Biochemist: The target is a type I restriction modification DNA specificity domain-containing protein.

Target sequence: MAEWIKCSLGDIAEVTMGQSPKSEFYNTDGEGLPFMQGNRTFGRLYPTFDTYTTKITKIAEAGDIIMSVRAPVGDLNITPVKMCLGRGLCGIKAKNGERDFLYYLLKYNISNLLNKESGTVFGSVNKKDINGLEVNIPDSVSIQRKISEILKKFDDKIELNEKINENLVA

Starting binder: GIAEVILNLTDKEVDEFVQKQFDIYMKLKKSGIKSILVEFYDGSIREVKVEPNAFIAYPFDQLLKYADEKLKELLQ

Co-folded model of the target and the binder:
Amino acid sequence: MAEWIKCSLGDIAEVTMGQSPKSEFYNTDGEGLPFMQGNRTFGRLYPTFDTYTTKITKIAEAGDIIMSVRAPVGDLNITPVKMCLGRGLCGIKAKNGERDFLYYLLKYNISNLLNKESGTVFGSVNKKDINGLEVNIPDSVSIQRKISEILKKFDDKIELNEKINENLVA
Amino acid sequence: GIAEVILNLTDKEVDEFVQKQFDIYMKLKKSGIKSILVEFYDGSIREVKVEPNAFIAYPFDQLLKYADEKLKELLQ
Repeated sequence: MAEWIKCSLGDIAEVTMGQSPKSEFYNTDGEGLPFMQGNRTFGRLYPTFDTYTTKITKIAEAGDIIMSVRAPVGDLNITPVKMCLGRGLCGIKAKNGERDFLYYLLKYNISNLLNKESGTVFGSVNKKDINGLEVNIPDSVSIQRKISEILKKFDDKIELNEKINENLVA
Repeated sequence: GIAEVILNLTDKEVDEFVQKQFDIYMKLKKSGIKSILVEFYDGSIREVKVEPNAFIAYPFDQLLKYADEKLKELLQ
């Protein structure tokens, strides 16, 4: 039986809290980096970008997990590009490179863990709150990869089923 | 546990497992169930939300295993 270990999220992830540049640096013309302040343009897995900034503050790299940290807390996406992180977001990077496993770990645990850690329904969380989350993970990278592979296949079925349902009138 | 079972599955067995879990998810979604709560007599509570991967992910199988272990403890 694979061993499951208890650790903190900060032991397995690097968390970058966002910082909004001044609004004078925002544009819709594609100058600088794509920029988001919260979950407004989150998609099912990948966001879309309608705002850019020429002043770079905090960055998530392409493939990083981004999480809302203000109203609401705990929504997740994966950025397809390098982007600037605004005040209502953080970037989360897996230290062992298993981004997909970390994504699903967060997706299925973060809202319960954040509520228990804080003791109330919250409008925001800080870096200490996030790093301090207790998680249980398998101690094998190969098991982590297999779990994320299975979960991704499940997500693919949901996405396909949703596309079929949107076309059922035909 | 479930991690060891998952690791040993062939690609075909993975696809069959995923389809089975997807069918269960769809039944719960169609029924309007948002979460399953288990409260134990010792005051502990486990909640599993009905979300797109919950039925393959750690929480559901671990929740059932936890409930079974609690029952075995109470009956001994």

Structural biologist: All structures and binding outcomes here are computed predictions, not measurements.

Biochemist: Is binding lost with E4A, L7F, V18R and P52F in the binder?

Structural biologist: Yes, predicted binding declines, with no reliable placement on the target. Originally, binder Glu4 touches target Met1, Leu7 meets Ser142 and Ile143, and Pro52 meets Ile158. Binder Val18 lies against target Lys153, Phe154 and Lys157, where arginine might be repelled, but no change is isolated.

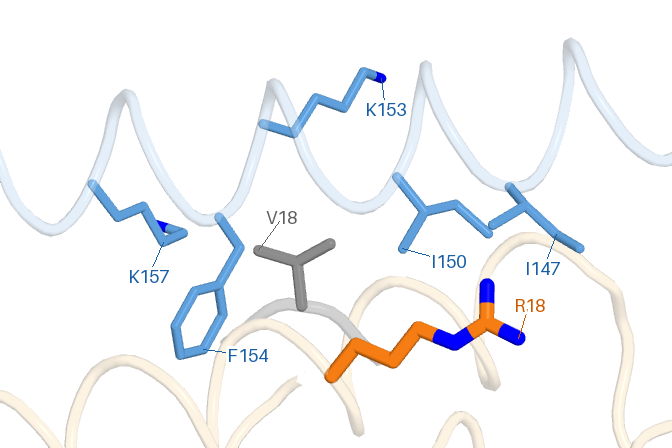
V18R overlaid on the earlier pose near Lys153, Phe154 and Lys157, with the old side chain gray, the new orange and target residues blue. Dashes in these pictures mark polar contacts in a single prediction; the text follows the consensus of the predictions, so the two can differ.

Biochemist: How's binding affected by L7Y, D11Q, F22E and Y58L?

Structural biologist: Negatively, in the model, which finds no convincing arrangement. Binder Phe22 normally rests on target Lys157, Ile158 and Asn161, and glutamate would cover that patch poorly. That may outweigh removing binder Asp11's charge near target Glu149, though the other changes could contribute.

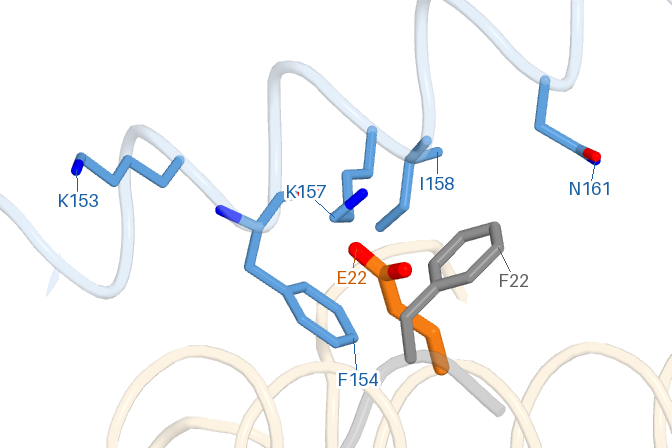
F22E overlaid on the earlier pose beside Lys157, Ile158 and Asn161.

Biochemist: After V14Y, how well does this binder bind?

Structural biologist: Probably less well than before, and its position becomes uncertain. Val14, in the binder's second helix, sits against target Ile150 and Lys153. A tyrosine ring may be too large there.

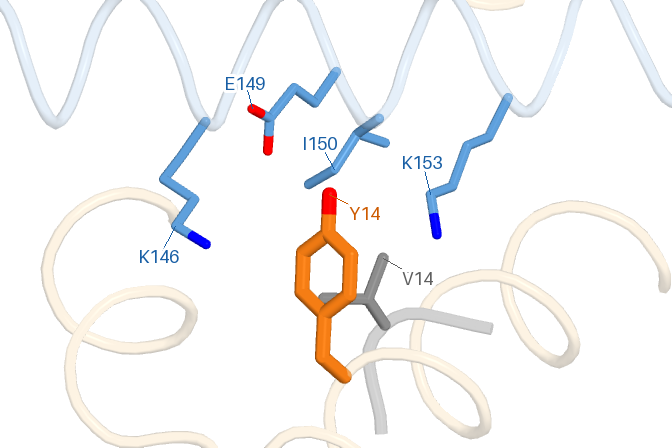
V14Y with Ile150 and Lys153.

Biochemist: Is binding lost with Q21L?

Structural biologist: No, the prediction is a gain, making this the best design so far. Both side chains touch target Phe154 from the second helix, but nonpolar leucine plausibly suits the ring better. Elsewhere, binder Tyr58 and Phe60 pick up target Ile147 and Ile150, respectively, and binder Arg46 hydrogen-bonds to target Asn109.

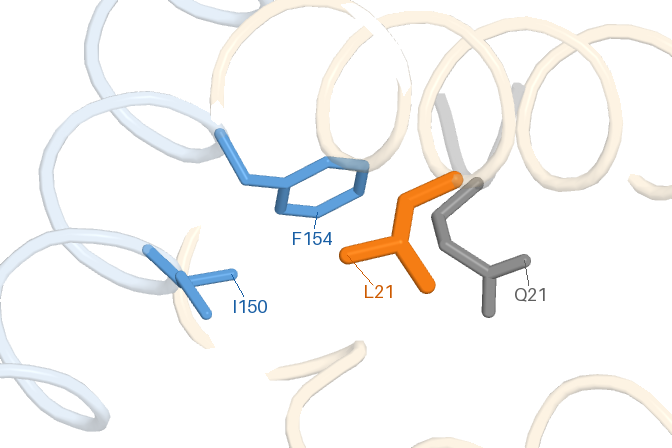
Q21L beside Ile150 and Phe154.

Biochemist: How's binding affected by adding D68E?

Structural biologist: It isn't, really, in the prediction, so the change is dropped. Neither acid holds a contact from this spot in the binder's third helix, although binder Met26 now reaches target Asn161.

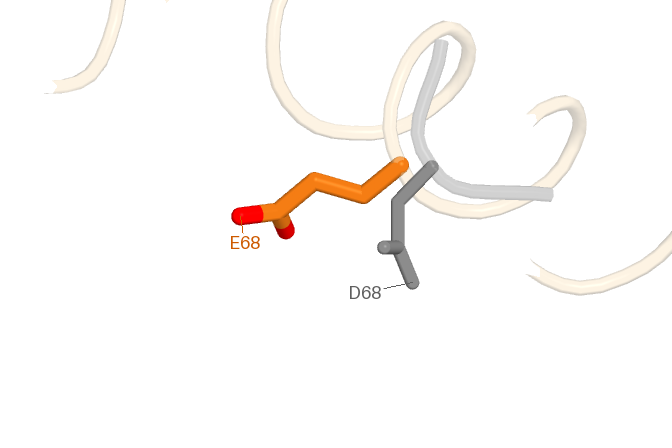
D68E, with the old binder overlaid on the new pose and no target residue nearby.

Biochemist: After Y25L, P52S, N53D and L75N, how well does it bind?

Structural biologist: Probably much less well, with no dependable model of the complex. In the best design so far, binder Tyr25 covers target Phe154 and Ile158, while Pro52 meets Ile158 and Glu162. Smaller replacements could weaken that packing, and the binder's new Asp53 might be repelled by target Asp155. Their separate effects are unknown.

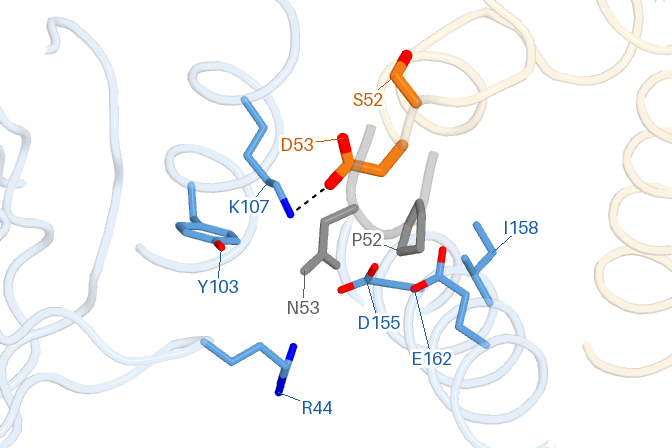
N53D and P52S near Lys107, Asp155, Ile158 and Glu162.

Biochemist: Is binding lost with L7K, D11E, I56D and D61E?

Structural biologist: Yes, it's expected to decline, and the binder has no clear placement. Charges replace binder Leu7, against target Ser142 and Ile143, and binder Ile56, against target Tyr104, Lys107, Tyr108 and Leu151. Lost nonpolar packing is plausible, but this mutant can't show which change matters.

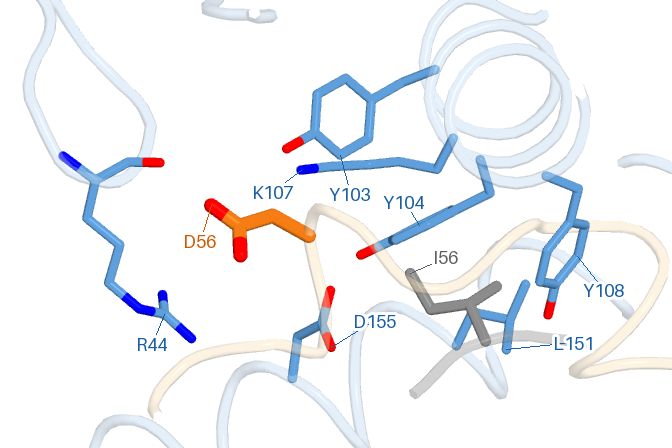
I56D overlaid on the earlier pose among Tyr104, Lys107, Tyr108 and Leu151.

Biochemist: How's binding affected by G1M?

Structural biologist: Hardly at all, by prediction, and it isn't kept. Neither glycine nor methionine settles against the target at the binder's tip.

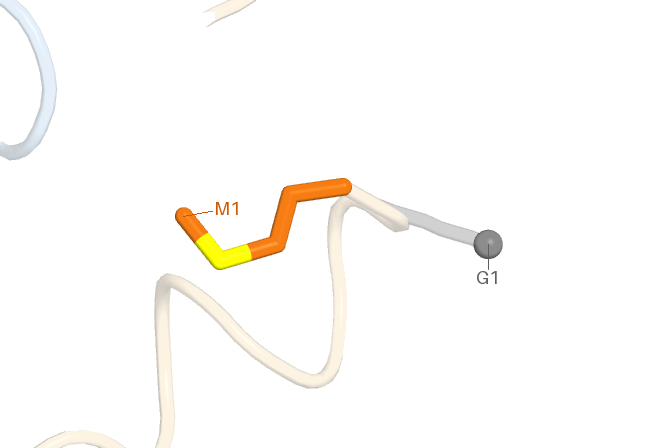
G1M, with the old binder overlaid on the new pose and no target residue nearby.

Biochemist: After A3E, Y25M, F55D and Y58W, how well does it bind?

Structural biologist: Probably far less well, without a trustworthy arrangement. Acids replace binder Ala3, on target Ile143, and binder Phe55, on target Phe154, which may be costly against nonpolar partners. Binder Tyr25 also loses its ring, and tryptophan might crowd binder Tyr58's place beside target Trp4 and Ile147.

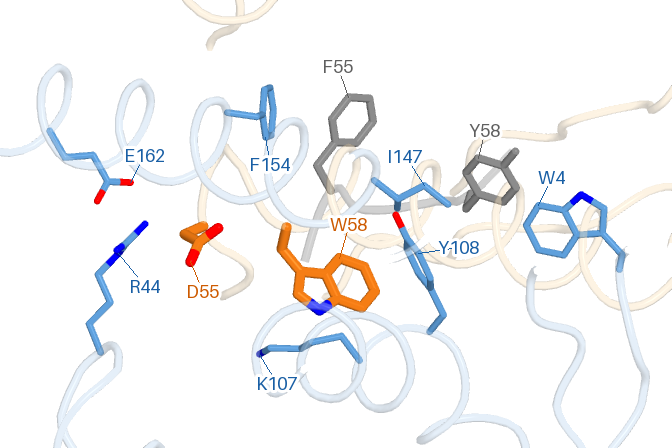
Y58W and F55D overlaid on the earlier pose near Trp4, Ile147 and Phe154.

Biochemist: Is binding lost with V18T, Q19M, M26F and A57S?

Structural biologist: Yes, predicted binding falls sharply, and the placement is unreliable. Threonine adds polarity where binder Val18 meets target Ile150, Lys153 and Phe154, and methionine cannot replace binder Gln19's hydrogen bond to target Lys157. Either could matter, as could altering binder Ala57 against target Tyr108.

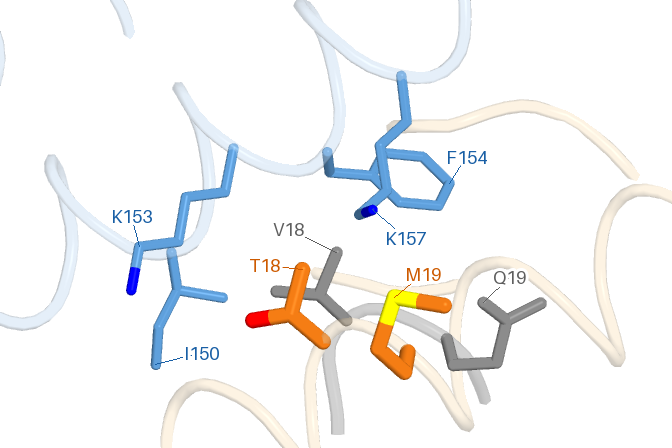
V18T and Q19M with Ile150, Lys153, Phe154 and Lys157.

Biochemist: How's binding affected by A3F, L7W, N53Q and F55K?

Structural biologist: Very negatively, according to the model, which can't place the binder with confidence. Large rings replace binder Ala3 and Leu7 beside target Ile143, while lysine replaces the binder ring touching target Phe154. Crowding or lost aromatic packing could be responsible.

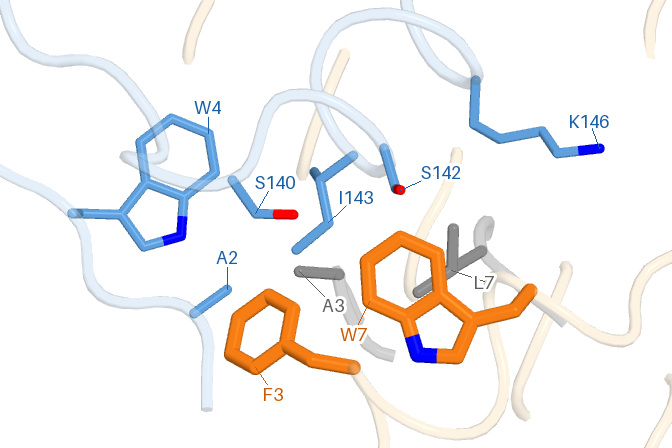
L7W and A3F near Trp4, Ser142, Ile143 and Lys146.

Biochemist: After D42K, how well does it bind?

Structural biologist: Probably less well than before. Asp42, in a binder loop, only grazes target Asn136, and lysine finds no lasting partner. The binder shifts, its Arg46 losing target Asn109 and its Pro52 losing Ile158 and Glu162. The local contacts don't explain that movement.

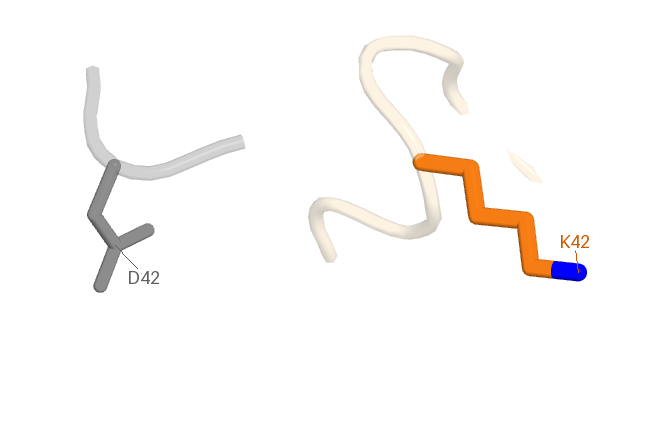
D42K, with the old binder overlaid on the new pose and no target residue close enough to draw.

Biochemist: Is binding lost with A3Y, R46N, N53Y and F60L?

Structural biologist: No, it's predicted to be preserved, though the binder moves and the changes aren't kept. Binder Tyr3 reaches target Trp4, Ile143 and Ile147, and Tyr53 lies against Lys107 and Tyr108. Those gains may offset losing binder Arg46's hydrogen bond and Phe60's packing against target Ile147, Ile150 and Leu151.

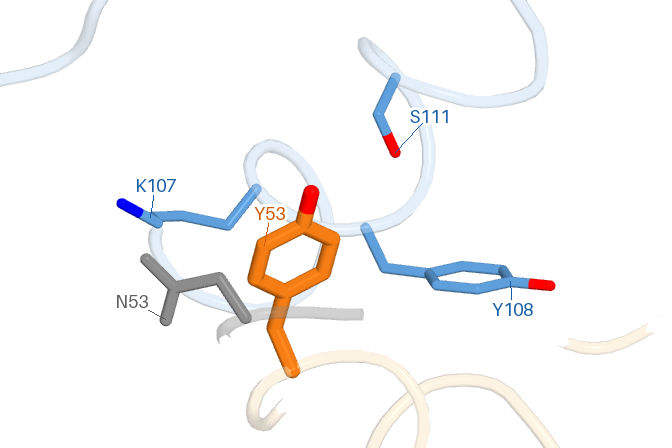
N53Y beside Lys107 and Tyr108, with the old binder overlaid on the new pose.

Biochemist: How's binding affected by Y41K?

Structural biologist: Very positively in the prediction, so it joins Q21L in the best design so far. Neither side chain in this binder loop holds a target contact, so the effect seems indirect. The backbone of binder Gly1, Ile2 and Ala3 now hydrogen-bonds to target Glu3, and binder Asp11 no longer sits near target Glu149's like charge. However, binder Ile6 loses target Lys146, and Arg46 loses Asn109.

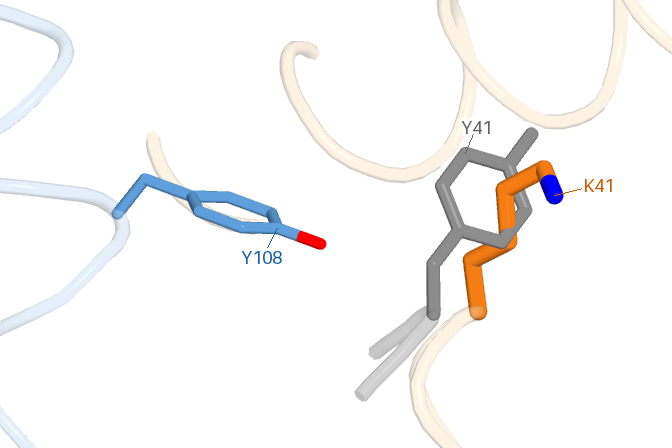
Y41K with Tyr108, the old binder overlaid on the new pose.

Biochemist: After adding Y25V, how well does it bind?

Structural biologist: Probably much less well, with no credible placement. Binder Tyr25 rests on target Ile158, which valine may be too short to reach, and valine is less comfortable in a helix. The earlier mutants with leucine or methionine here agree, but only this one isolates the position.

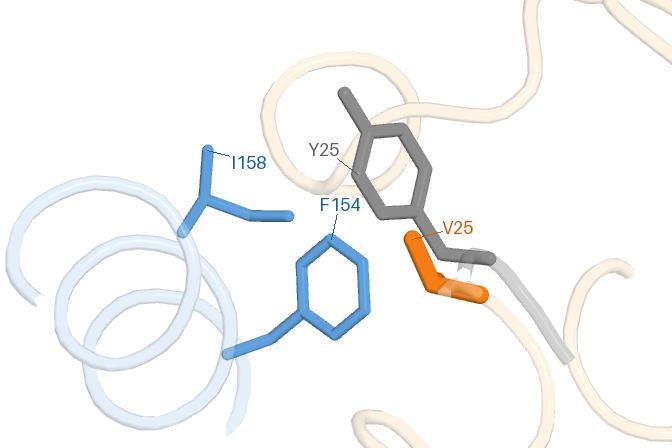
Y25V overlaid on the earlier pose beside Phe154 and Ile158.

Biochemist: Is binding lost with G1M, V50L, I56D and P59V?

Structural biologist: No, the prediction is a gain, and these changes are kept. Binder Asp56 gives up Ile56's contacts with target Leu151 and Phe154 but forms a salt bridge with Lys107, despite nearby Asp155. Binder Val59 touches Leu151 as well as the Phe154 that proline reached, perhaps compensating. Binder Met1 keeps glycine's backbone bond to target Glu3, and Leu50 has no steady partner. No change earns sole credit, but I56D, part of an earlier losing mutant, appears tolerable in this setting.

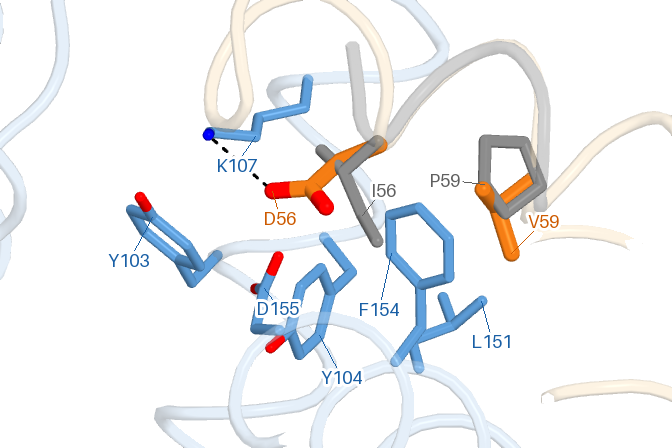
I56D and P59V among Tyr104, Lys107, Leu151, Phe154 and Asp155.

Biochemist: Which design is best overall?

Structural biologist: That mutant, carrying G1M, Q21L, Y41K, V50L, I56D and P59V. It has a confidently modelled interface and is predicted to bind far better than the start.

Final binder: MIAEVILNLTDKEVDEFVQKLFDIYMKLKKSGIKSILVEFKDGSIREVKLEPNAFDAYVFDQLLKYADEKLKELLQ

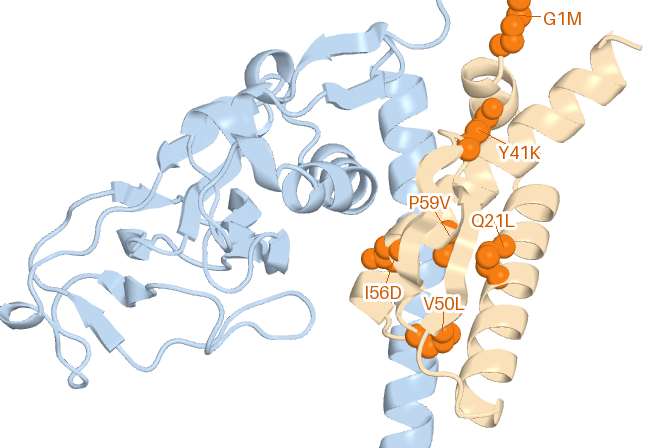
The final complex, with the target pale blue, the binder pale orange and side chains that differ from the start as orange spheres.

Biochemist: What does this target want from a binder?

Structural biologist: The predictions favor nonpolar cover along the target helix bearing Ile147, Ile150, Leu151, Phe154 and Ile158. The binder supplies compact Val14 and Val18, Leu21, and the rings of Phe17, Phe22 and Tyr25, with Phe55, Val59, Phe60 and Leu63 from its third helix.

Around that patch they favor polar partners: binder Asp15 for target Lys153, Gln19 for Lys157, Asn53 and Asp56 for Lys107, and Asp61 for Tyr108. They also favor lysine at binder position 41, apparently indirectly.

Taken singly, tyrosine at binder position 14, valine at 25 and lysine at 42 are the changes to avoid. Charges at binder positions 18, 22 and 55 also look risky, though that evidence comes only from combined changes.